User: What is the target, and where does the binder sit?

Reply: It is a DUF5783 family protein from Halocatena, possibly a single domain of it. The site is mostly helical, with aromatic and polar side chains.

User: Here is the target: MTEFDPERFEDKYVHYFPELQEAYKRAFETMNEQYDSQLIHAIDQQVLNESEPFYDDGFTIELPEDPTERVSGVVVSDDKVDRVLDRYVTELRRELAAVFDLEPTEDQHEK

And the starting minibinder: MESYEELMERAEKLVEQLEQIKKESEDLDDEELLFLAFWFYKLVRAVHKSKNPEVIEVQLERMAELLEKMREVIKELRQ

Here is the predicted structure of the unmutated complex.
């Protein structure tokens, strides 16, 4: 039962490490189920490993520069990498809100 | 409390241990090992961004815990 405190999120790896791991794991499982596993692993290892989650009235994910261009070793268009990366970031934000019982920034239940 | 230089030296030694584990386990294609390494590298970056020794100390402890968990996973897979 984790109470979320935005000030504590500034030192997130001290205060919320298990919650972060759970949120990222849930997002990965969702994405890996919906998209090509090789692409999702490439995004993990080449983009998201250098990303950083923040909280300022909602979760955001700071990506490294030129994130799509970092993805190599897969045979997909840059447009597809962009779309899947955007979807993955949205899923990460959703799962972060979920592990802390917060309202998601974007409502995924539109359907 | 360790100095900043001592903390960074500990971080370097932990990274060396991770790299050795990765080399020893390269024949294993295991999702848990990938996941543990992912978080280890995030902590490495966090250590280099932090200016608070108390925060760095906890981050280093979490890095060490991840390495131990990786060793346990490898031991189970090689039984």
């Amino acid at each position: 039962m984790t109470e979320f405190d935005p000030e504590r999120f500034e030192d997130k790896y001290v205060h919320y490490f298990p919650e972060l791991q759970e949120a990222y794991k849930r997002a990965f499982e969702t994405m890996n189920e919906q998209y090509d596993s090789q692409l999702i692993h490439a995004i993990d290892q080449q983009v998201l490993n250098e990303s950083e989650p923040f909280y300022d009235d909602g979760f955001t994910i700071e990506l490294p520069e030129d994130p799509t261009e970092r993805v190599s070793g897969v045979v997909v268009s840059d447009d597809k990498v962009d779309r899947v990366l955007d979807r993955y970031v949205t899923e990460l934000r959703r799962e972060l809100a979920a592990v802390f019982d917060l309202e998601p920034t974007e409502d995924q239940h539109e359907k | 409390m360790e100095s900043y230089e001592e903390l960074m030296e500990r971080a370097e030694k932990l990274v060396e241990q991770l790299e050795q584990i990765k080399k020893e386990s390269e024949d294993l294609d295991d999702e848990e090992l990938l996941f543990l390494a992912f978080w280890f590298y995030k902590l490495v970056r966090a250590v280099h961004k932090s200016k608070n020794p108390e925060v760095i100390e906890v981050q280093l402890e979490r890095m060490a815990e991840l390495l131990e968990k990786m060793r346990e996973v490898i031991k189970e897979l090689r039984q």

How do they meet?

Reply: The binder's second and third helices face the target's Tyr13, Val14, Phe17 and Tyr24, and a stretch from His41 to Glu52. Every structure and binding outcome here is computed, and nothing is measured.

User: With that binder as the template, what does the mutation W39Y do?

Reply: It is predicted to bind much worse. Trp39 lies against the target's Tyr13, Phe17, Leu20, Gln21 and Tyr24. Tyrosine adds a hydrogen bond to Gln21's backbone but loses Tyr13 and Leu20, suggesting the smaller ring underfills this hydrophobic patch.

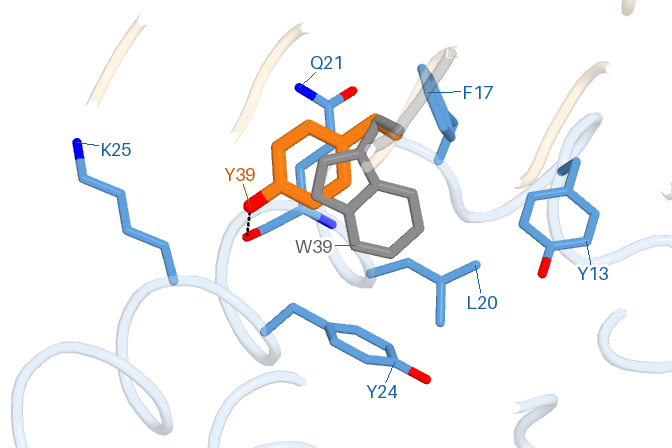
W39Y near the target's Tyr13, Phe17 and Tyr24, with the old side chain gray, the new one orange and target residues blue. Throughout, dashed lines are the polar contacts of just the one model drawn; the text follows the consensus of the predictions, so the two can differ.

User: What about a candidate with R45Q, V55A and R62D?

Reply: Computed binding drops sharply. Asp62 loses arginine's hydrogen bonds to the backbone of the target's Tyr13 and Val14, Ala55 only grazes Val14, and position 45 stays peripheral. Those lost bonds may matter, but the mutations' effects cannot be separated.

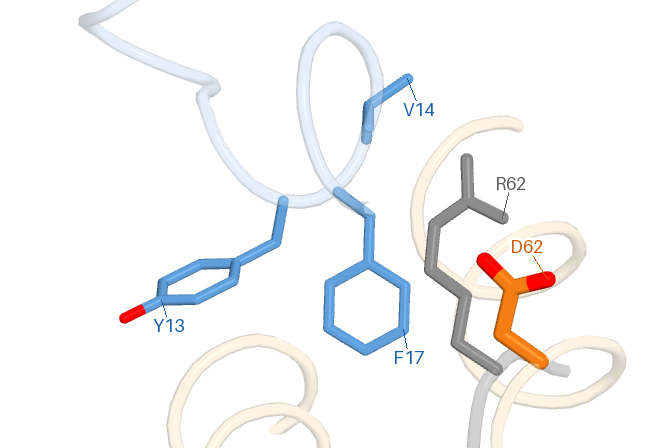
R62D beside the target's Tyr13, Val14 and Phe17.

User: And K42R?

Reply: It is predicted to weaken binding. Lys42 rests on the target's Tyr24 and hydrogen-bonds to Ser51 and the backbone of Leu48 and Ser51. Arginine keeps the backbone bonds, bonds to Tyr24 and forms a salt bridge with Glu52, but loses the Ser51 side chain. Lysine's compact tip may fit better.

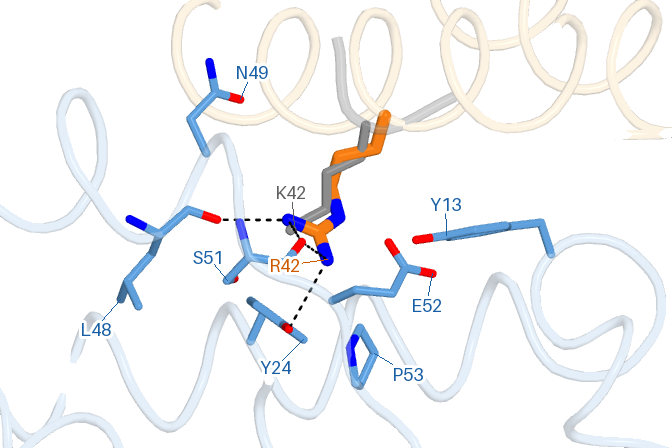
K42R among the target's Tyr24, Leu48, Ser51 and Glu52.

User: How do F35Q, F38L and L43M fare together?

Reply: This candidate is predicted to bind far worse. Gln35 trades packing on the target's Gln21 and Lys25 for a hydrogen bond to Asp44. Leu38 keeps Asn49 but loses Tyr24 and Leu48, while Met43 retains Tyr13 and Phe17. Reduced aromatic packing is one possible cause.

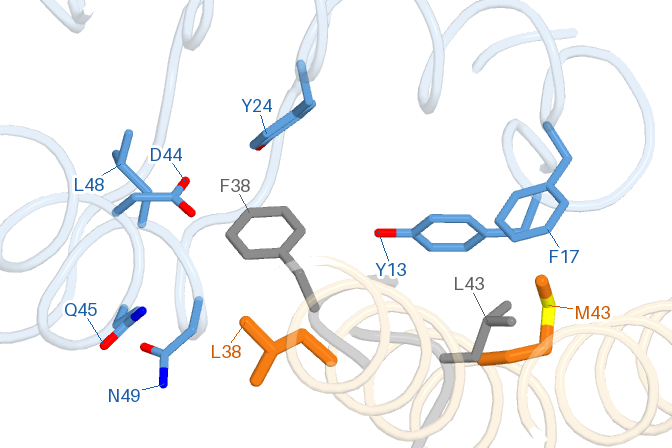
F38L and L43M with the target's Tyr13, Phe17, Tyr24 and Asn49.

User: Suppose F38L comes with V55T and R62K.

Reply: Computed binding goes down. Leu38 again holds only the target's Asn49, and Thr55 stays on Val14. Lys62 lies against Tyr13, Val14 and Phe17 without arginine's backbone bonds, so keeping the charge does not preserve that interaction.

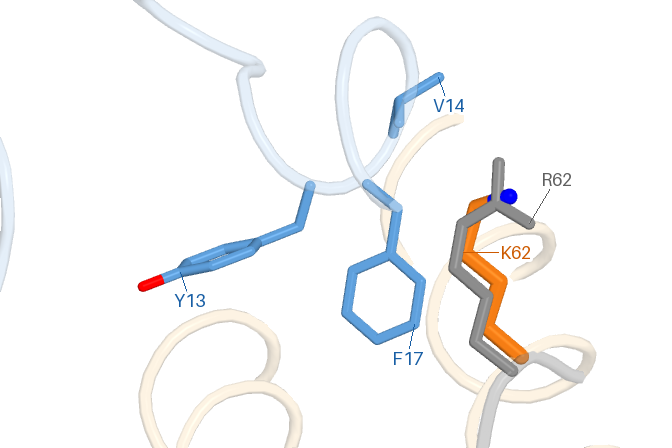
R62K near the target's Tyr13, Val14 and Phe17.

User: What happens with L34A, F38I and L43I?

Reply: They are predicted to weaken binding greatly. Ile38 exchanges the target's Tyr24 and Leu48 for Gln45, Ile43 keeps leucine's partners, and position 34 remains marginal. Both isoleucines branch close to the backbone, which may suit this helix poorly.

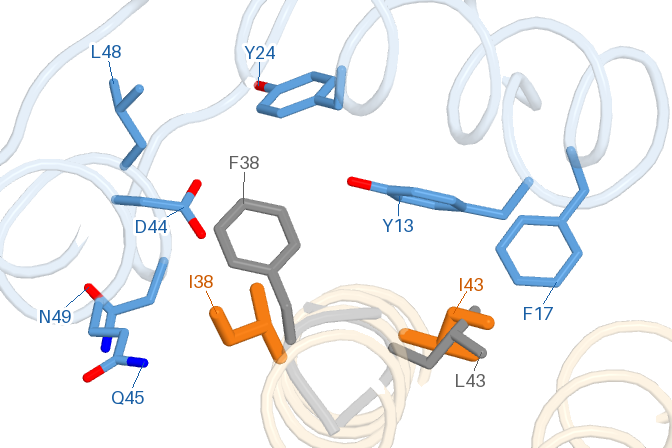
F38I and L43I with the target's Tyr13, Phe17, Gln45 and Asn49.

User: And F35H alone?

Reply: It is predicted to bind better, and becomes the template. Histidine leaves the target's Gln21 and Lys25 to rest on Phe28 and hydrogen-bond to Asp44. A polar ring plausibly suits this spot by serving both an aromatic and an acidic neighbor.

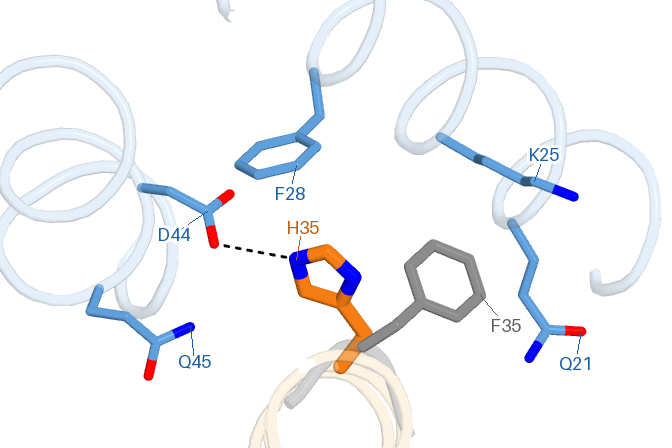
F35H among the target's Gln21, Lys25, Phe28 and Asp44.

User: What do F38M, K42H and V55L do to that template?

Reply: Computed binding falls. His42 turns to the target's Tyr13, abandoning lysine's bonds to Leu48 and Ser51, and the binder's Trp39 loses Tyr13. Met38 holds only Asn49, while Leu55 keeps valine's partners. Histidine may be too short for lysine's role, though its effect is not isolated.

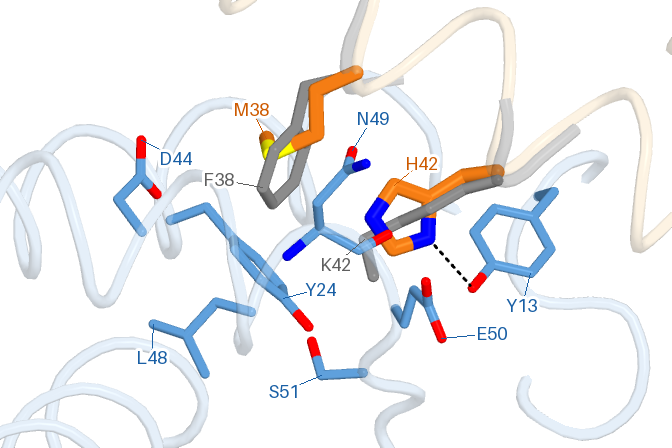
K42H and F38M near the target's Tyr13, Tyr24, Leu48 and Ser51.

User: What about W39Y with His35 in place?

Reply: Predicted binding is again much weaker. Tyrosine loses the target's Tyr13 and Leu20 as before, reinforcing the inference that this patch needs tryptophan's breadth.

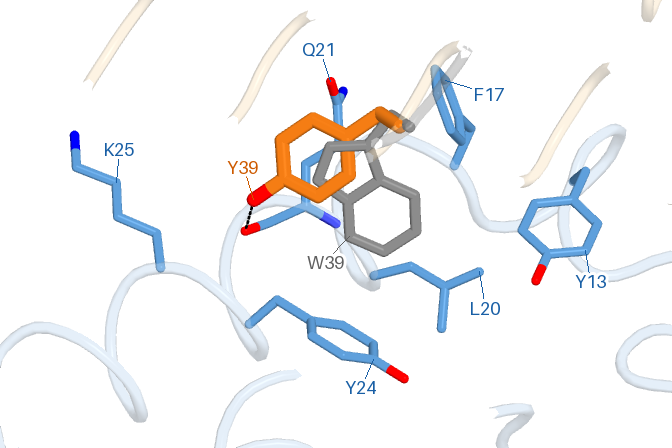
W39Y beside the target's Tyr13, Phe17, Leu20 and Tyr24.

User: And S3T?

Reply: Computed binding is essentially unchanged, and the template keeps serine. Neither residue makes lasting contact with the target from this loop.

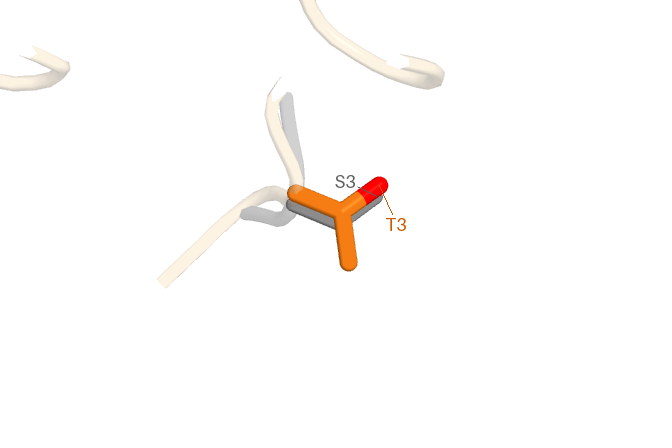
S3T, with no target residue close enough to draw.

User: How does A46L fare?

Reply: It is predicted to bind far worse. Leucine still touches the target's Tyr13, but the binder's Lys42 loses Tyr24 and its bonds to Leu48's backbone and Ser51's side chain, pairing with Glu52 instead. The added bulk probably shifts the fit.

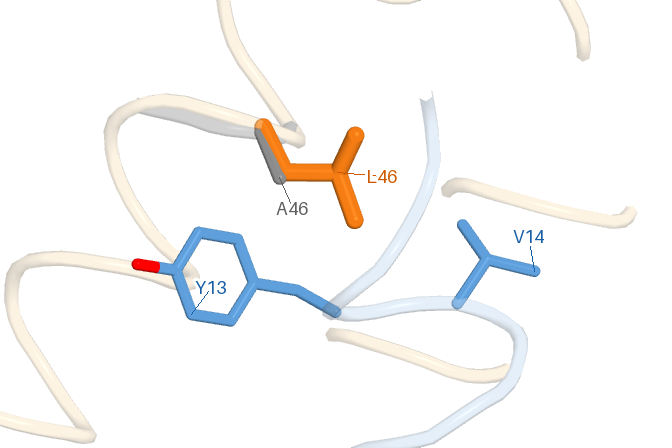
A46L near the target's Tyr13 and Val14, with the old binder laid onto the new pose.

User: What about E31R, L34T and L43V?

Reply: Computed binding goes down steeply. Glu31 rests on the target's Phe28 and hydrogen-bonds to His41, whereas arginine only brushes them. Thr34 meets Gln45, and Val43 keeps Tyr13 and Phe17. Losing the acid's bond may contribute, as may the branched replacements.

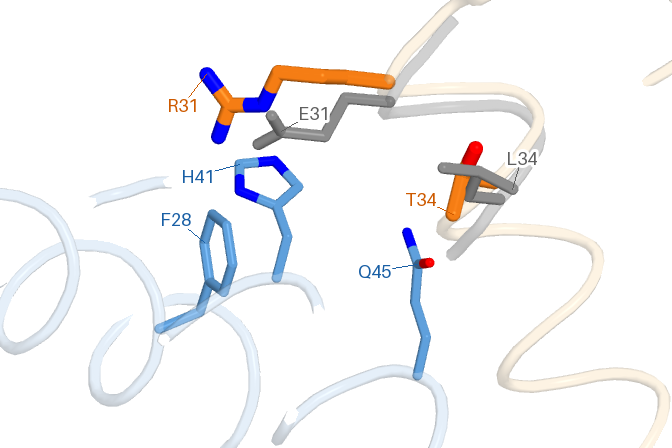
E31R and L34T by the target's Phe28, His41 and Gln45.

User: And R45E?

Reply: That mutation is predicted to weaken binding severely. Arginine's hydrogen bond to the backbone of the target's Asn49 disappears, and glutamate sits near Glu52, where repulsion is likely. The binder's Lys42 also rearranges as it does with A46L.

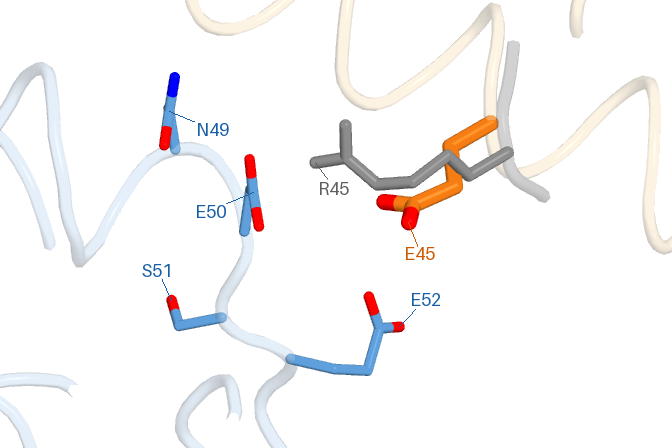
R45E near the target's Asn49, Glu50 and Glu52.

User: What does V58K do?

Reply: It is predicted to bind about as well, so the template stays. Both side chains touch the target's Val14, with lysine's hydrocarbon stem presumably standing in for valine.

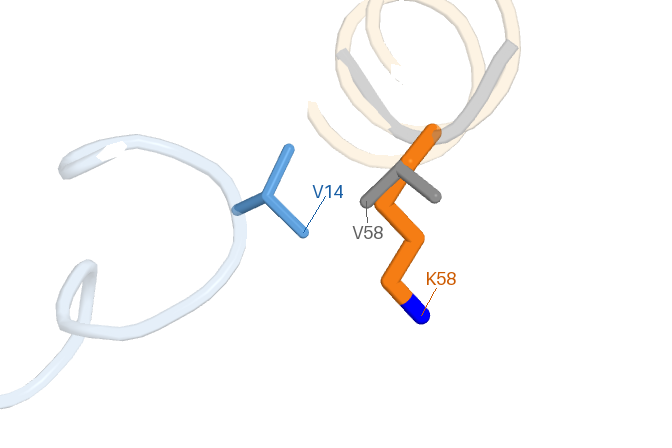
V58K beside the target's Val14.

User: And V55F?

Reply: Computed binding suffers a large drop. Valine touches the target's Asp11 and Val14, while phenylalanine leaves Asp11 for Tyr13. Crowding is possible, but the contacts alone do not explain the size of the loss.

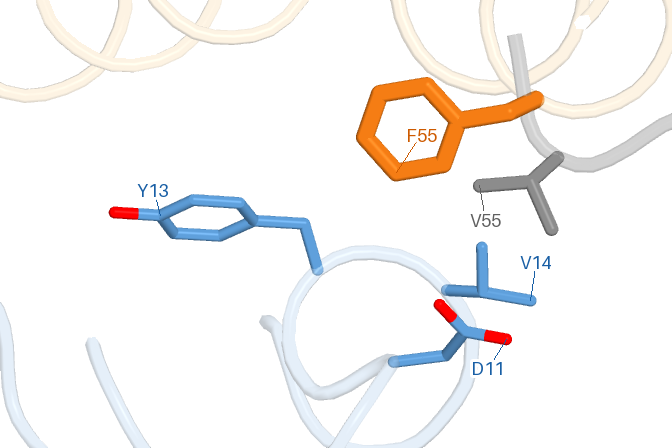
V55F with the target's Asp11, Tyr13 and Val14.

User: How about F38Y?

Reply: It is predicted to bind worse. Tyrosine keeps the target's Tyr24 and Asn49 and gains a hydrogen bond to Asp44, but loses Leu48. The new bond may not repay the cost of taking the hydroxyl out of water.

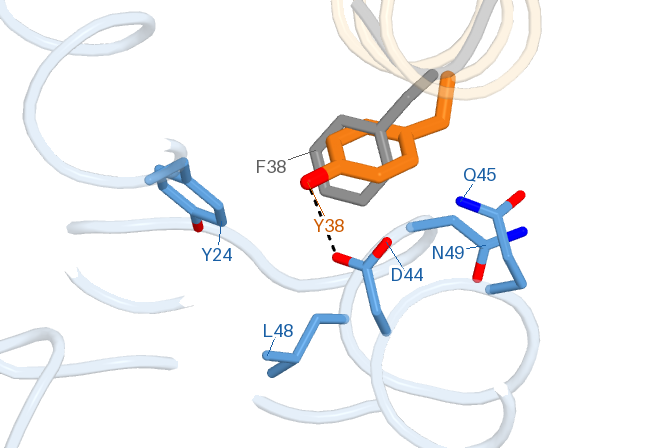
F38Y among the target's Tyr24, Asp44, Leu48 and Asn49.

User: What happens with E31D, F38E and Q59M?

Reply: Computed binding goes up, making this candidate the template. Asp31 keeps the target's Phe28 and the bond to His41, and now also packs against His41. Met59 reaches Tyr13, where glutamine had no lasting contact. The binder's Arg45 gains Glu50, and its Lys49 forms a salt bridge with Glu52. Glu38, however, loses Tyr24 and Leu48 and sits near the like-charged Asp44. The gains may outweigh a cost there, but no single mutation can be credited.

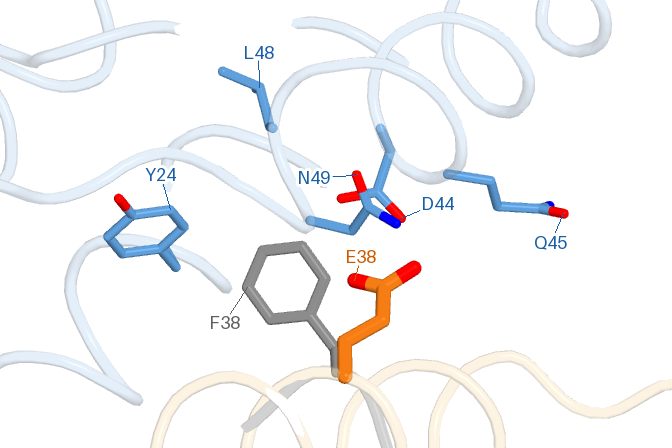
F38E near the target's Tyr24, Asp44, Leu48 and Asn49.

User: And L34N?

Reply: Predicted binding hardly moves, and the template keeps leucine. Asparagine only skims the target's Gln45, which leucine rests against, so that contact seems to matter little.

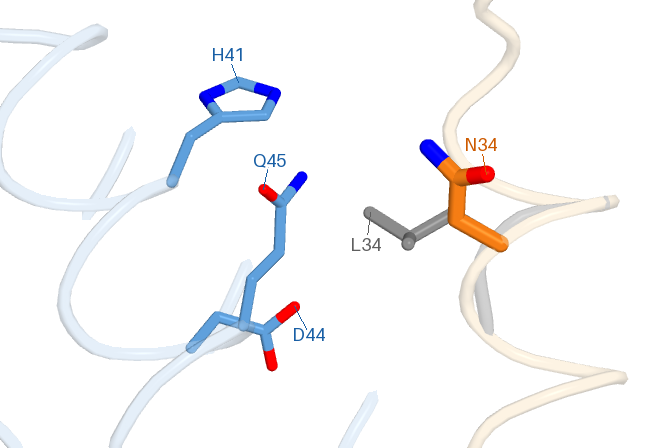
L34N by the target's His41, Asp44 and Gln45.

User: Which design is best overall?

Reply: The one carrying E31D, F35H, F38E and Q59M, which is predicted to bind better than the start, with a confidently modelled interface.

Its sequence is: MESYEELMERAEKLVEQLEQIKKESEDLDDDELLHLAEWFYKLVRAVHKSKNPEVIEVMLERMAELLEKMREVIKELRQ

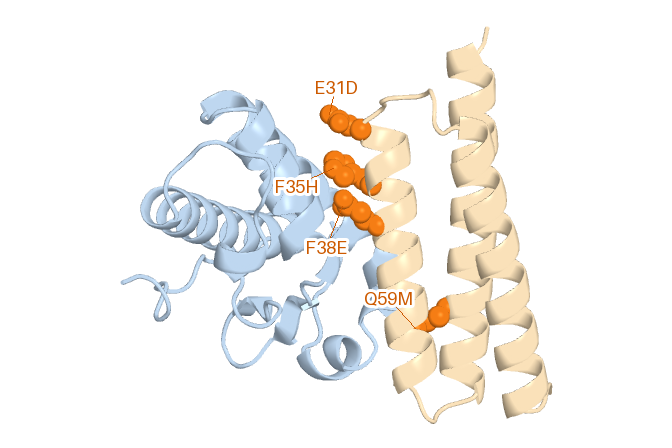
The final complex, with the target pale blue, the binder pale orange and side chains that differ from the start as orange spheres.

User: So what does this target want from a binder?

Reply: The predictions favor Trp39 across the target's aromatic patch of Tyr13, Phe17 and Tyr24, supported by the binder's Leu43 and Leu66, with small side chains at 46 and 55. They favor Lys42 bonding around the target's Leu48 and Ser51, Arg45 near its acidic Glu50 and Glu52, and histidine at 35 between its Phe28 and Asp44.

With less certainty, since these change only in groups, they favor an acid at 31 facing the target's His41, methionine at 59 on Tyr13, and Arg62 bonding to the backbone there. Position 38 is unresolved: phenylalanine outperforms tyrosine, yet the best design has glutamate. Positions 3, 34 and 58 tolerate the single changes tried.

The predictions argue against a smaller ring at 39, bulk at 46 or 55, an acid at 45, and replacing Lys42. An added hydrogen bond or salt bridge is no guarantee of better computed binding when it displaces an existing fit.